The target was a toxin of the RelE/ParE family, from a type II toxin-antitoxin system in Bacteroidota. The site spanned a helical surface of mixed charged and hydrophobic residues and a neighboring strand, and the binder was an antibody Fv.

Target sequence: MTNGYKILWTDFALGELEKTIEYLQENWTDRELRNLAWAIEETLNLLSHNPNLFQASEIKKEIRRVIVANHNTLYYRVNDNTIEILSFFSNRQSPKKRKLK

Starting design: VH: QVQLVQSGAEVKKPGASVKVSCKASGYTFTDYYIHWVRQAPGQGLEWVGWINPKHNTKFYAQKFRGRVTMTRDTSISTAYMELSRLRSDDTAVYYCARAPIRSELFPYWFDPWGRGTLVTVSS VL: QAVLTQPPSVSGAPGQRVTISCTGSSSNIGIGYAVHWYQQLPGTAPKLLIYENNKRPSGVPDRFSGSKSGTSASLAITGLQAEDEADYYCQSFDGASFDVVFGGGTQLTVL

Computed backbone of the complex, before any changes:
Amino acid sequence: MTNGYKILWTDFALGELEKTIEYLQENWTDRELRNLAWAIEETLNLLSHNPNLFQASEIKKEIRRVIVANHNTLYYRVNDNTIEILSFFSNRQSPKKRKLK
Amino acid sequence: QVQLVQSGAEVKKPGASVKVSCKASGYTFTDYYIHWVRQAPGQGLEWVGWINPKHNTKFYAQKFRGRVTMTRDTSISTAYMELSRLRSDDTAVYYCARAPIRSELFPYWFDPWGRGTLVTVSS
Amino acid sequence: QAVLTQPPSVSGAPGQRVTISCTGSSSNIGIGYAVHWYQQLPGTAPKLLIYENNKRPSGVPDRFSGSKSGTSASLAITGLQAEDEADYYCQSFDGASFDVVFGGGTQLTVL
């Protein structure tokens, strides 16, 4: 059923999610993995029906962000009838790798 | 023609390791997951894990964590699965299978499958 | 590892309709993950039969169809033919484990 916005992940965002999942399998319990999966699905469902529900990011006004499973931030943009997932950032993966470049 | 060609049958003793290869052709190797699935004789299908050849990211079923390693060589479009500390109940046909990397999460359907590699573990 | 439940065997006469059930849980089919189906002829690798609940890849005849409802899915085969005699597996994704999950398989016999 497609009575909401279509969700499209960029290759960059998918790669970030995959790295988070890989990290969790090695460093956290299966409960944390389960919680992440359900949180992502719930968030995407909310976005598909309410694309402007979450706040604009400080990066750019057209880019919005939402916290997923406490430690991950999903950045997205609304285009016509689609929602583009631009980034999925996890603080757990390597907090000090987020330092300035 | 999309094709996955696997390495030949292996006979191993308990405690050894095996490395099965899966060479892809007819498509862009880095655009699809490679999943590994095994089937013990007379039994059903059991998922082992996946590798994303583009990102070199991996995820293993819990049963195999600590014993399985999935790798790839993008220059020859080949994925590998290595299983260590083999025991007799690891005897199975090991399949590689291609799955789409779609914009929707977790769409994992498998097309095509390799023909399988029989790994026999016996003393 | 989570498992999808299928009947171990089903049978039907040529020309008849059979269905194969696939029952999961709230963590896989019930949360909305798609169901895929594979046919495995004796001595061969599985072959994709149905993907994304009800879609057929090229070359699969329309007498094969799939559906999903609640925590269950079903494969229907109409106009049974002798070459349909095979093992059939359903497959989904389980959010509780991040695992791909298979059904136990169903042996179809054509009488």

All structures and binding outcomes here were predicted by a model, and none was measured in the lab. Binder residues carry H: for the heavy chain or L: for the light chain, while target residues have no prefix. Numbering runs sequentially along each chain, with no antibody scheme. Each variant was built on and compared with the current lead, the best design up to that point.

## Variant 1: H:H55F

In CDR-H2 of the starting design, H:H55 hydrogen-bonded to the target's D11 and E18 and rested on G15. The replacement H:H55F was computed to be neutral and was not kept. Phenylalanine lay against D11, L14 and G15, so added nonpolar contact may have offset the lost hydrogen bonds.

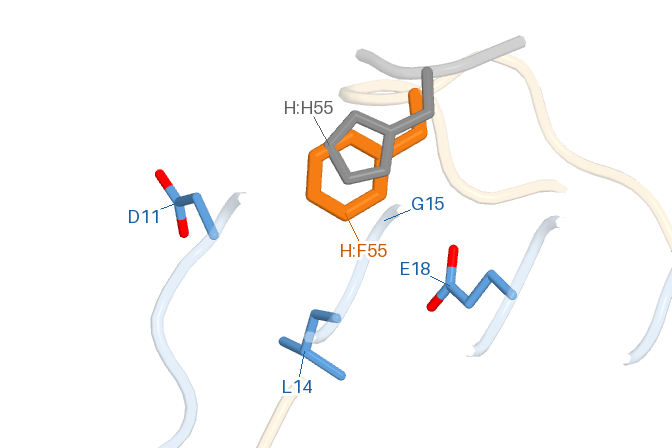
H:H55F, with the old side chain in gray, the new one in orange, and target residues D11, L14, G15 and E18 in blue. In every panel, a dashed line is a polar contact in that particular model; the text counts only contacts that most of the models share.

## Variant 2: H:L105E/L:I31T

H:L105E/L:I31T changed a CDR-H3 leucine that nestled against W9 and L17, plus a CDR-L1 isoleucine with no consistent contact. The pair was computed to be unfavorable, and the binder could no longer be placed reliably. A charge on that hydrophobic patch was a plausible cause, though neither replacement was tried alone.

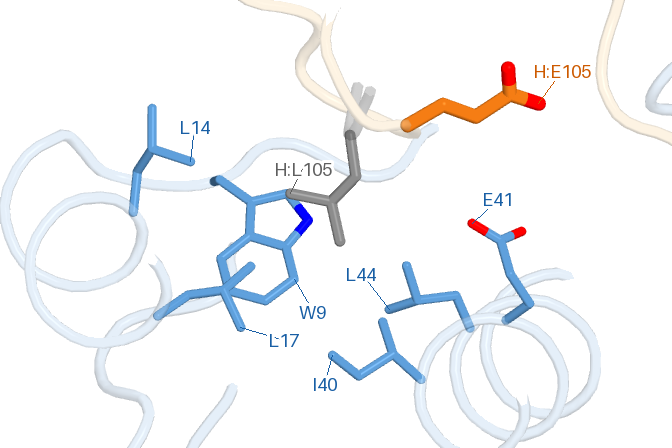
H:L105E with target residues W9, L14, L17 and I40.

## Variant 3: L:D99Y

L:D99Y put tyrosine in place of a CDR-L3 aspartate that made no lasting contact with the target. It was computed to be favorable and became the current lead. The tyrosine made no lasting contact either. Elsewhere, H:E104 settled against L8 and H:K58 lost a backbone hydrogen bond to Q25, shifts that did not clearly explain the gain.

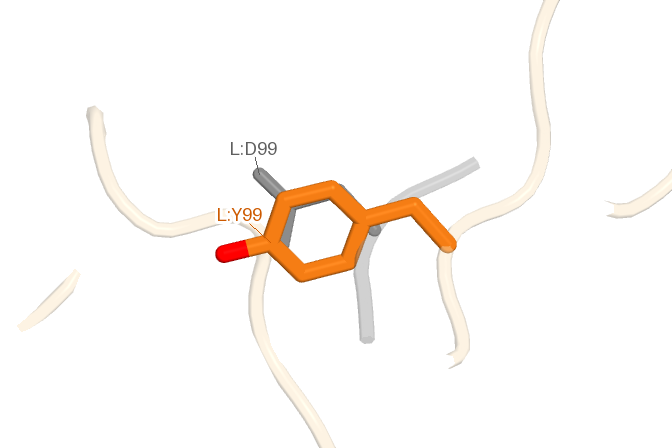
L:D99Y, with no target residue near enough to show.

## Variant 4: H:E104A/H:L105Y

H:E104A/H:L105Y altered two CDR-H3 neighbors. The glutamate had formed a salt bridge with K6 and touched L8, while the leucine had covered W9 and L17. Together the replacements were computed to be unfavorable. Alanine only grazed I7, and tyrosine only brushed Y5 and I7, suggesting that the loop had lost both a useful charge pair and its hydrophobic footing.

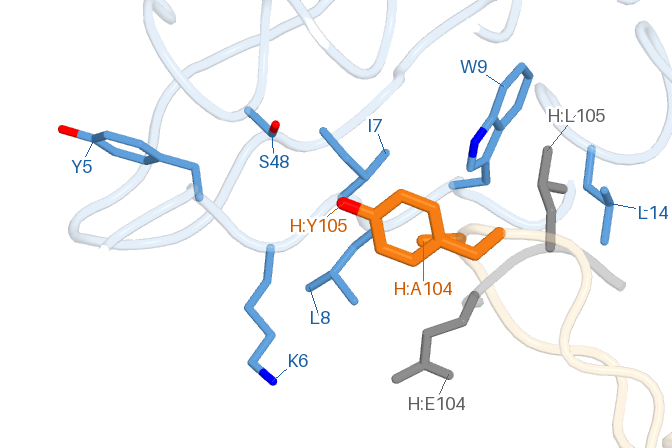
H:E104A/H:L105Y with target residues Y5, K6, I7, L8 and W9.

## Variant 5: H:W50N/H:I101Y

Before H:W50N/H:I101Y, the CDR-H2 tryptophan pressed against E18 and the CDR-H3 isoleucine just reached L14. This variant was computed to be strongly unfavorable. Tyrosine made fuller contact with L14, but asparagine had no steady hold on the target. Losing the large ring beside E18 may have been the cost, although the two effects were not separated.

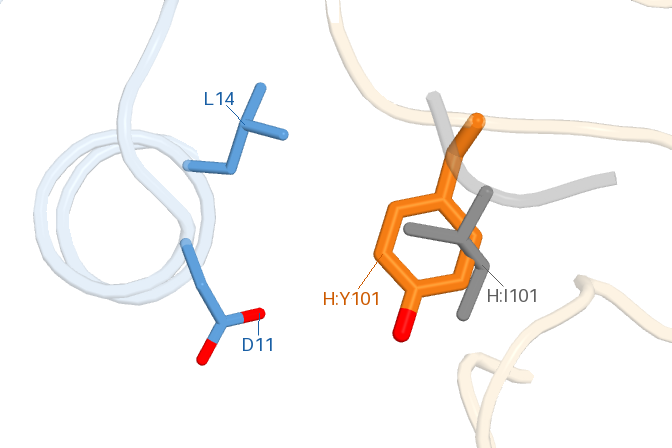
H:I101Y with target residues D11 and L14.

## Variant 6: H:W109D

H:W109D exchanged a CDR-H3 tryptophan that had no regular target contact for aspartate. The computed effect was neutral, and the current lead stayed. The aspartate also remained off the target, which probably explained the tolerance. Nearby, H:F106 gained contact with L17, E18 and I21, while H:E104 left L8.

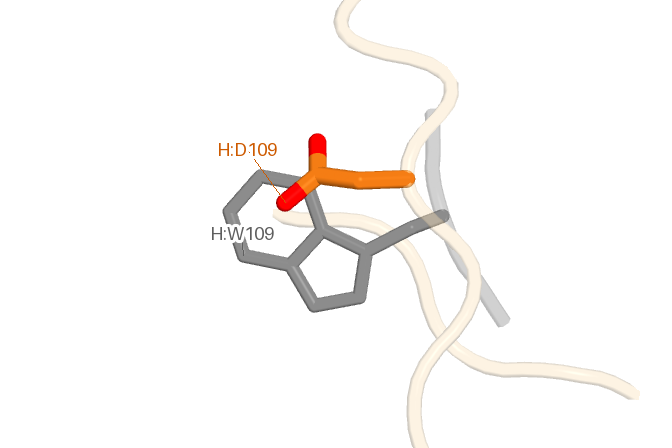
H:W109D, with no target residue within drawing range.

## Variant 7: H:F59W/L:F98N

H:F59W/L:F98N replaced two phenylalanines that shared a largely hydrophobic patch: H:F59 lay on I21, Q25 and L33, and L:F98 on I21 and A37. The result was computed to be strongly unfavorable, with no dependable bound arrangement. Tryptophan may have crowded the patch, the small polar asparagine may have left it uncovered, or both.

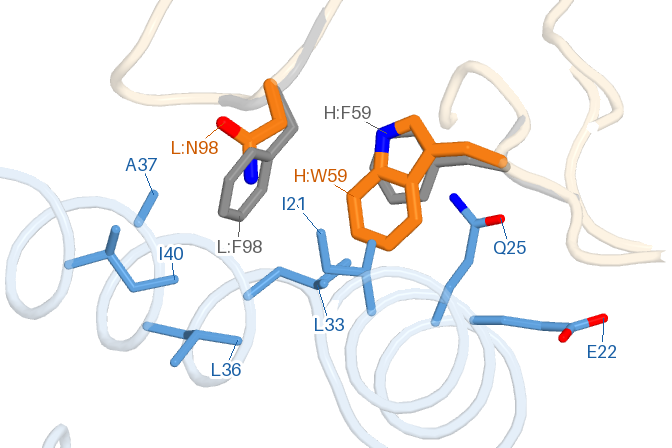
H:F59W/L:F98N overlaid on the earlier design's pose, with target residues I21, Q25, L33 and A37.

## Variant 8: H:H55R/L:I31G

H:H55R/L:I31G changed the histidine that bonded to D11 and E18, along with an isoleucine that touched E41 in the current lead. Computed to be neutral, the pair was set aside. Arginine formed salt bridges with D11 and E18 and still rested on G15, whereas glycine gave up E41. A gain and a loss may have canceled, or both may have mattered little.

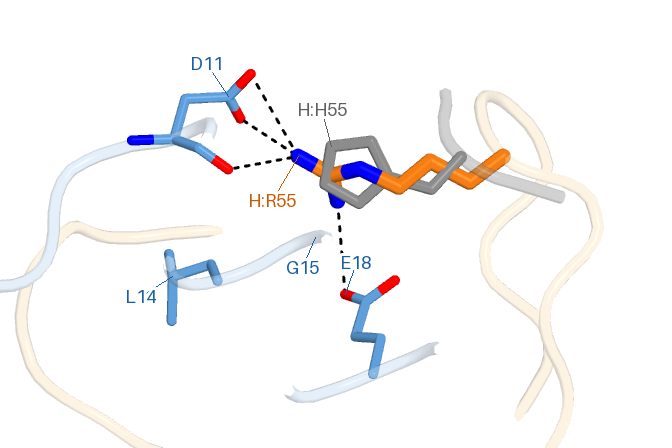
H:H55R with target residues D11, L14, G15 and E18.

## Variant 9: H:L105F

H:L105F swapped the leucine on W9 and L17 for a larger hydrophobic residue. The replacement was computed to be unfavorable. Phenylalanine kept both partners and added L14, while H:E104 slipped off L8. As with tyrosine earlier, a rigid ring may have fitted less well than branched leucine, even though it touched more of the target here.

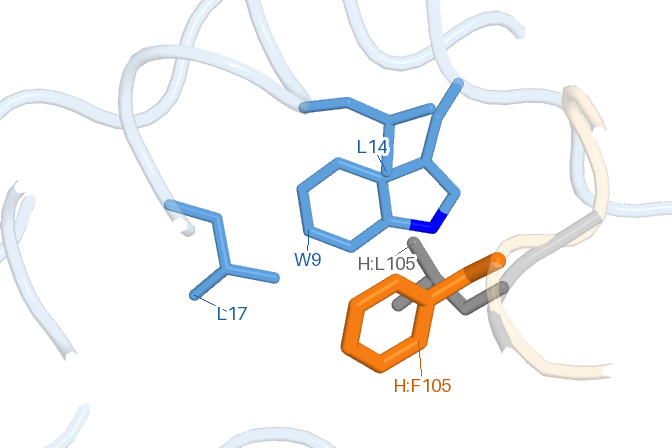
H:L105F with target residues W9, L14 and L17.

## Variant 10: H:Y33L/H:F59Y

H:Y33L/H:F59Y involved a CDR-H1 tyrosine that leaned on E18 and hydrogen-bonded to it, and the phenylalanine over I21, Q25 and L33. The combination was computed to be strongly unfavorable, and its placement on the target was uncertain. Leucine could not supply the bond to E18, and tyrosine brought a hydroxyl toward a mostly nonpolar patch. Either could have been responsible.

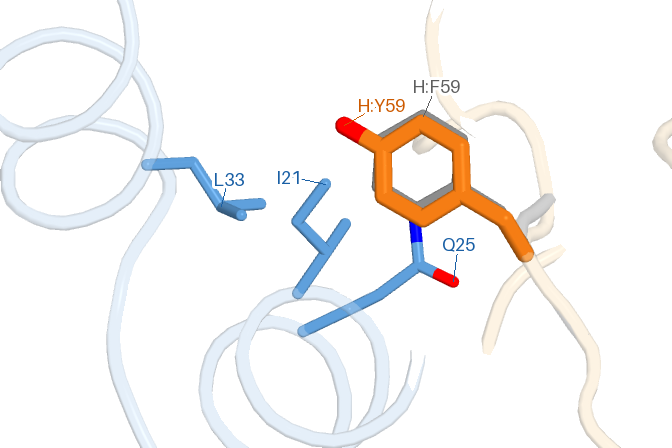
H:F59Y overlaid on the earlier design's pose, with target residues I21, Q25 and L33.

## Variant 11: H:D31N/L:I31L

In H:D31N/L:I31L, the original CDR-H1 aspartate had no stable contact, and the isoleucine sat against E41. This pair was computed to be favorable and joined L:D99Y in the current lead. Asparagine stayed off the target and leucine kept E41, so the contacts offered no explanation. Removing a negative charge near an acidic surface, or reshaping the side chain at E41, might have helped.

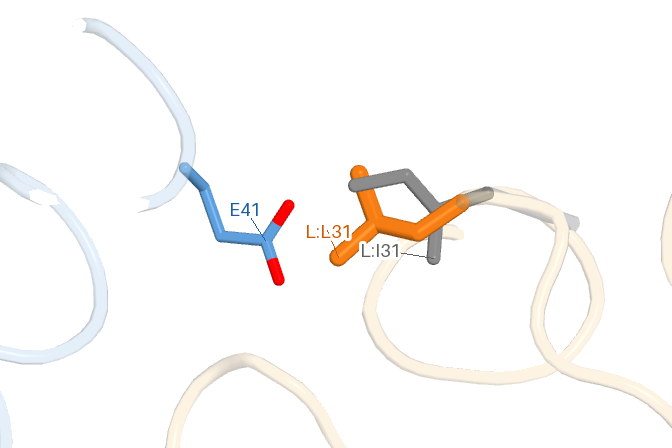
L:I31L with target residue E41.

## Variant 12: H:Y33G/H:T57D

Both residues changed by H:Y33G/H:T57D had hydrogen-bonded to E18, and the threonine had also touched K19. The outcome was computed to be strongly unfavorable, and no trustworthy complex emerged. Glycine removed a ring and its hydroxyl, while aspartate brought a negative charge to a position facing E18. Either change would be expected to suit that glutamate poorly.

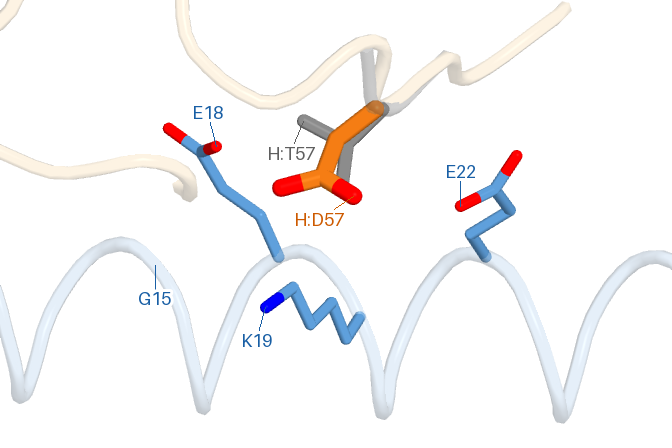
H:T57D overlaid on the earlier design's pose, with target residues G15, E18, K19 and E22.

## Variant 13: H:H55F

H:H55F returned on the updated lead, where the histidine touched G15 and hydrogen-bonded to E18. Again it was computed to be neutral and was not adopted. The ring covered D11, L14 and G15 as before, supporting the idea that this position could trade polar bonds for packing.

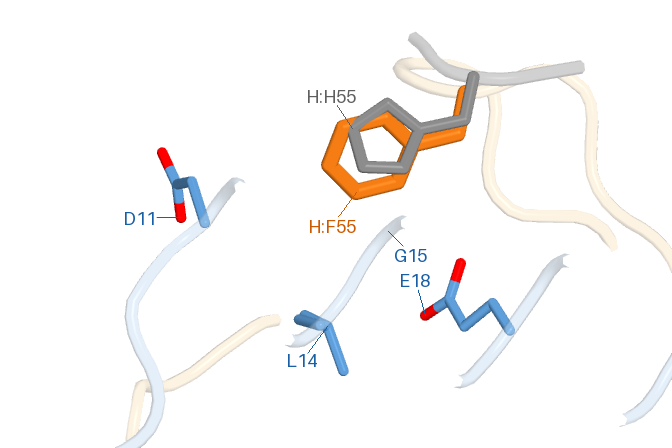
H:H55F with target residues D11, L14, G15 and E18.

## Variant 14: H:N52H/H:T57R

H:N52H/H:T57R enlarged two CDR-H2 residues that hydrogen-bonded to E18, the threonine also lying against K19. These replacements were computed to be strongly unfavorable. Histidine preserved its bond to E18. Arginine did not, and although it formed a salt bridge with E22, it came close to the positive K19. Repulsion, the missing bond or crowding may have outweighed the new charge pair.

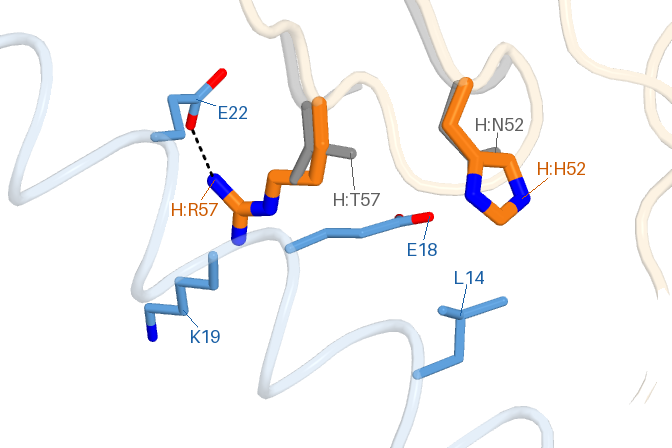
H:N52H/H:T57R with target residues L14, E18, K19 and E22.

## Variant 15: H:R102S/H:W109D

Within CDR-H3, H:R102S/H:W109D replaced an arginine that skimmed L14 and the tryptophan that lacked a steady contact. The variant was computed to be favorable, and both replacements entered the current lead. Serine still only skimmed L14 and aspartate stayed clear, but H:K54 now pressed on D11, and H:F106 on E18 and I21.

H:W109D alone had been neutral on an earlier lead despite similar H:F106 contacts. That pointed to H:R102S or the combination, perhaps acting through the loop's shape.

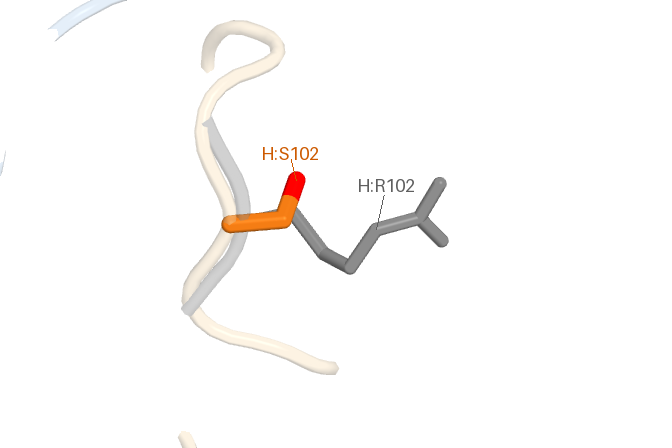
H:R102S, with no target residue close enough to appear.

## Variant 16: L:S97L

L:S97L placed leucine where a CDR-L3 serine had lightly touched R34 and A37. It was computed to be strongly unfavorable. Leucine merely brushed R34, and its neighbor L:A96 gained contact there, but L:L31 and L:Y33 lost their packing against E41, as did H:Q62 against D30. The extra bulk may have nudged this edge of the binder out of position.

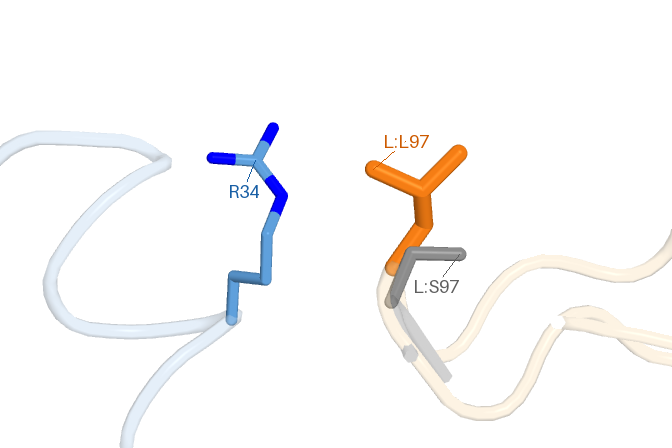
L:S97L with target residue R34.

## The final design

The best design overall was variant 15, carrying H:D31N/H:R102S/H:W109D/L:I31L/L:D99Y. It was computed to be far more favorable than the start, and its interface was predicted with confidence.

Final sequence: VH: QVQLVQSGAEVKKPGASVKVSCKASGYTFTNYYIHWVRQAPGQGLEWVGWINPKHNTKFYAQKFRGRVTMTRDTSISTAYMELSRLRSDDTAVYYCARAPISSELFPYDFDPWGRGTLVTVSS VL: QAVLTQPPSVSGAPGQRVTISCTGSSSNIGLGYAVHWYQQLPGTAPKLLIYENNKRPSGVPDRFSGSKSGTSASLAITGLQAEDEADYYCQSFDGASFYVVFGGGTQLTVL

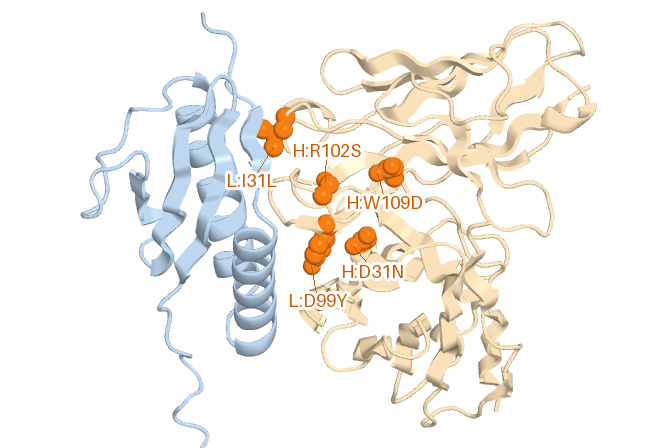
The whole final complex, with the target in pale blue, the binder in pale orange and side chains that differ from the start as orange spheres.

## What this target wanted

The predictions favored surrounding E18 with hydrogen-bond donors at H:Y33, H:N52 and H:T57, backed by the ring of H:W50. They also favored phenylalanines at H:F59 and L:F98 over the I21 patch, and leucine at H:L105 against W9 and L17. Along the strand, H:E104 paired with K6 and H:S103 made a backbone hydrogen bond to W9. Much of the evidence came from paired replacements, so it supported these clusters more firmly than any single member.

The models argued against stripping or crowding the partners of E18, putting either charge at H:T57, placing a ring or an acid at H:L105, and adding leucine's bulk at L:S97. H:H55 was more forgiving, accepting phenylalanine alone or arginine in a pair. The predicted gains came from keeping the central residues intact while changing positions at the rim of the interface or outside it.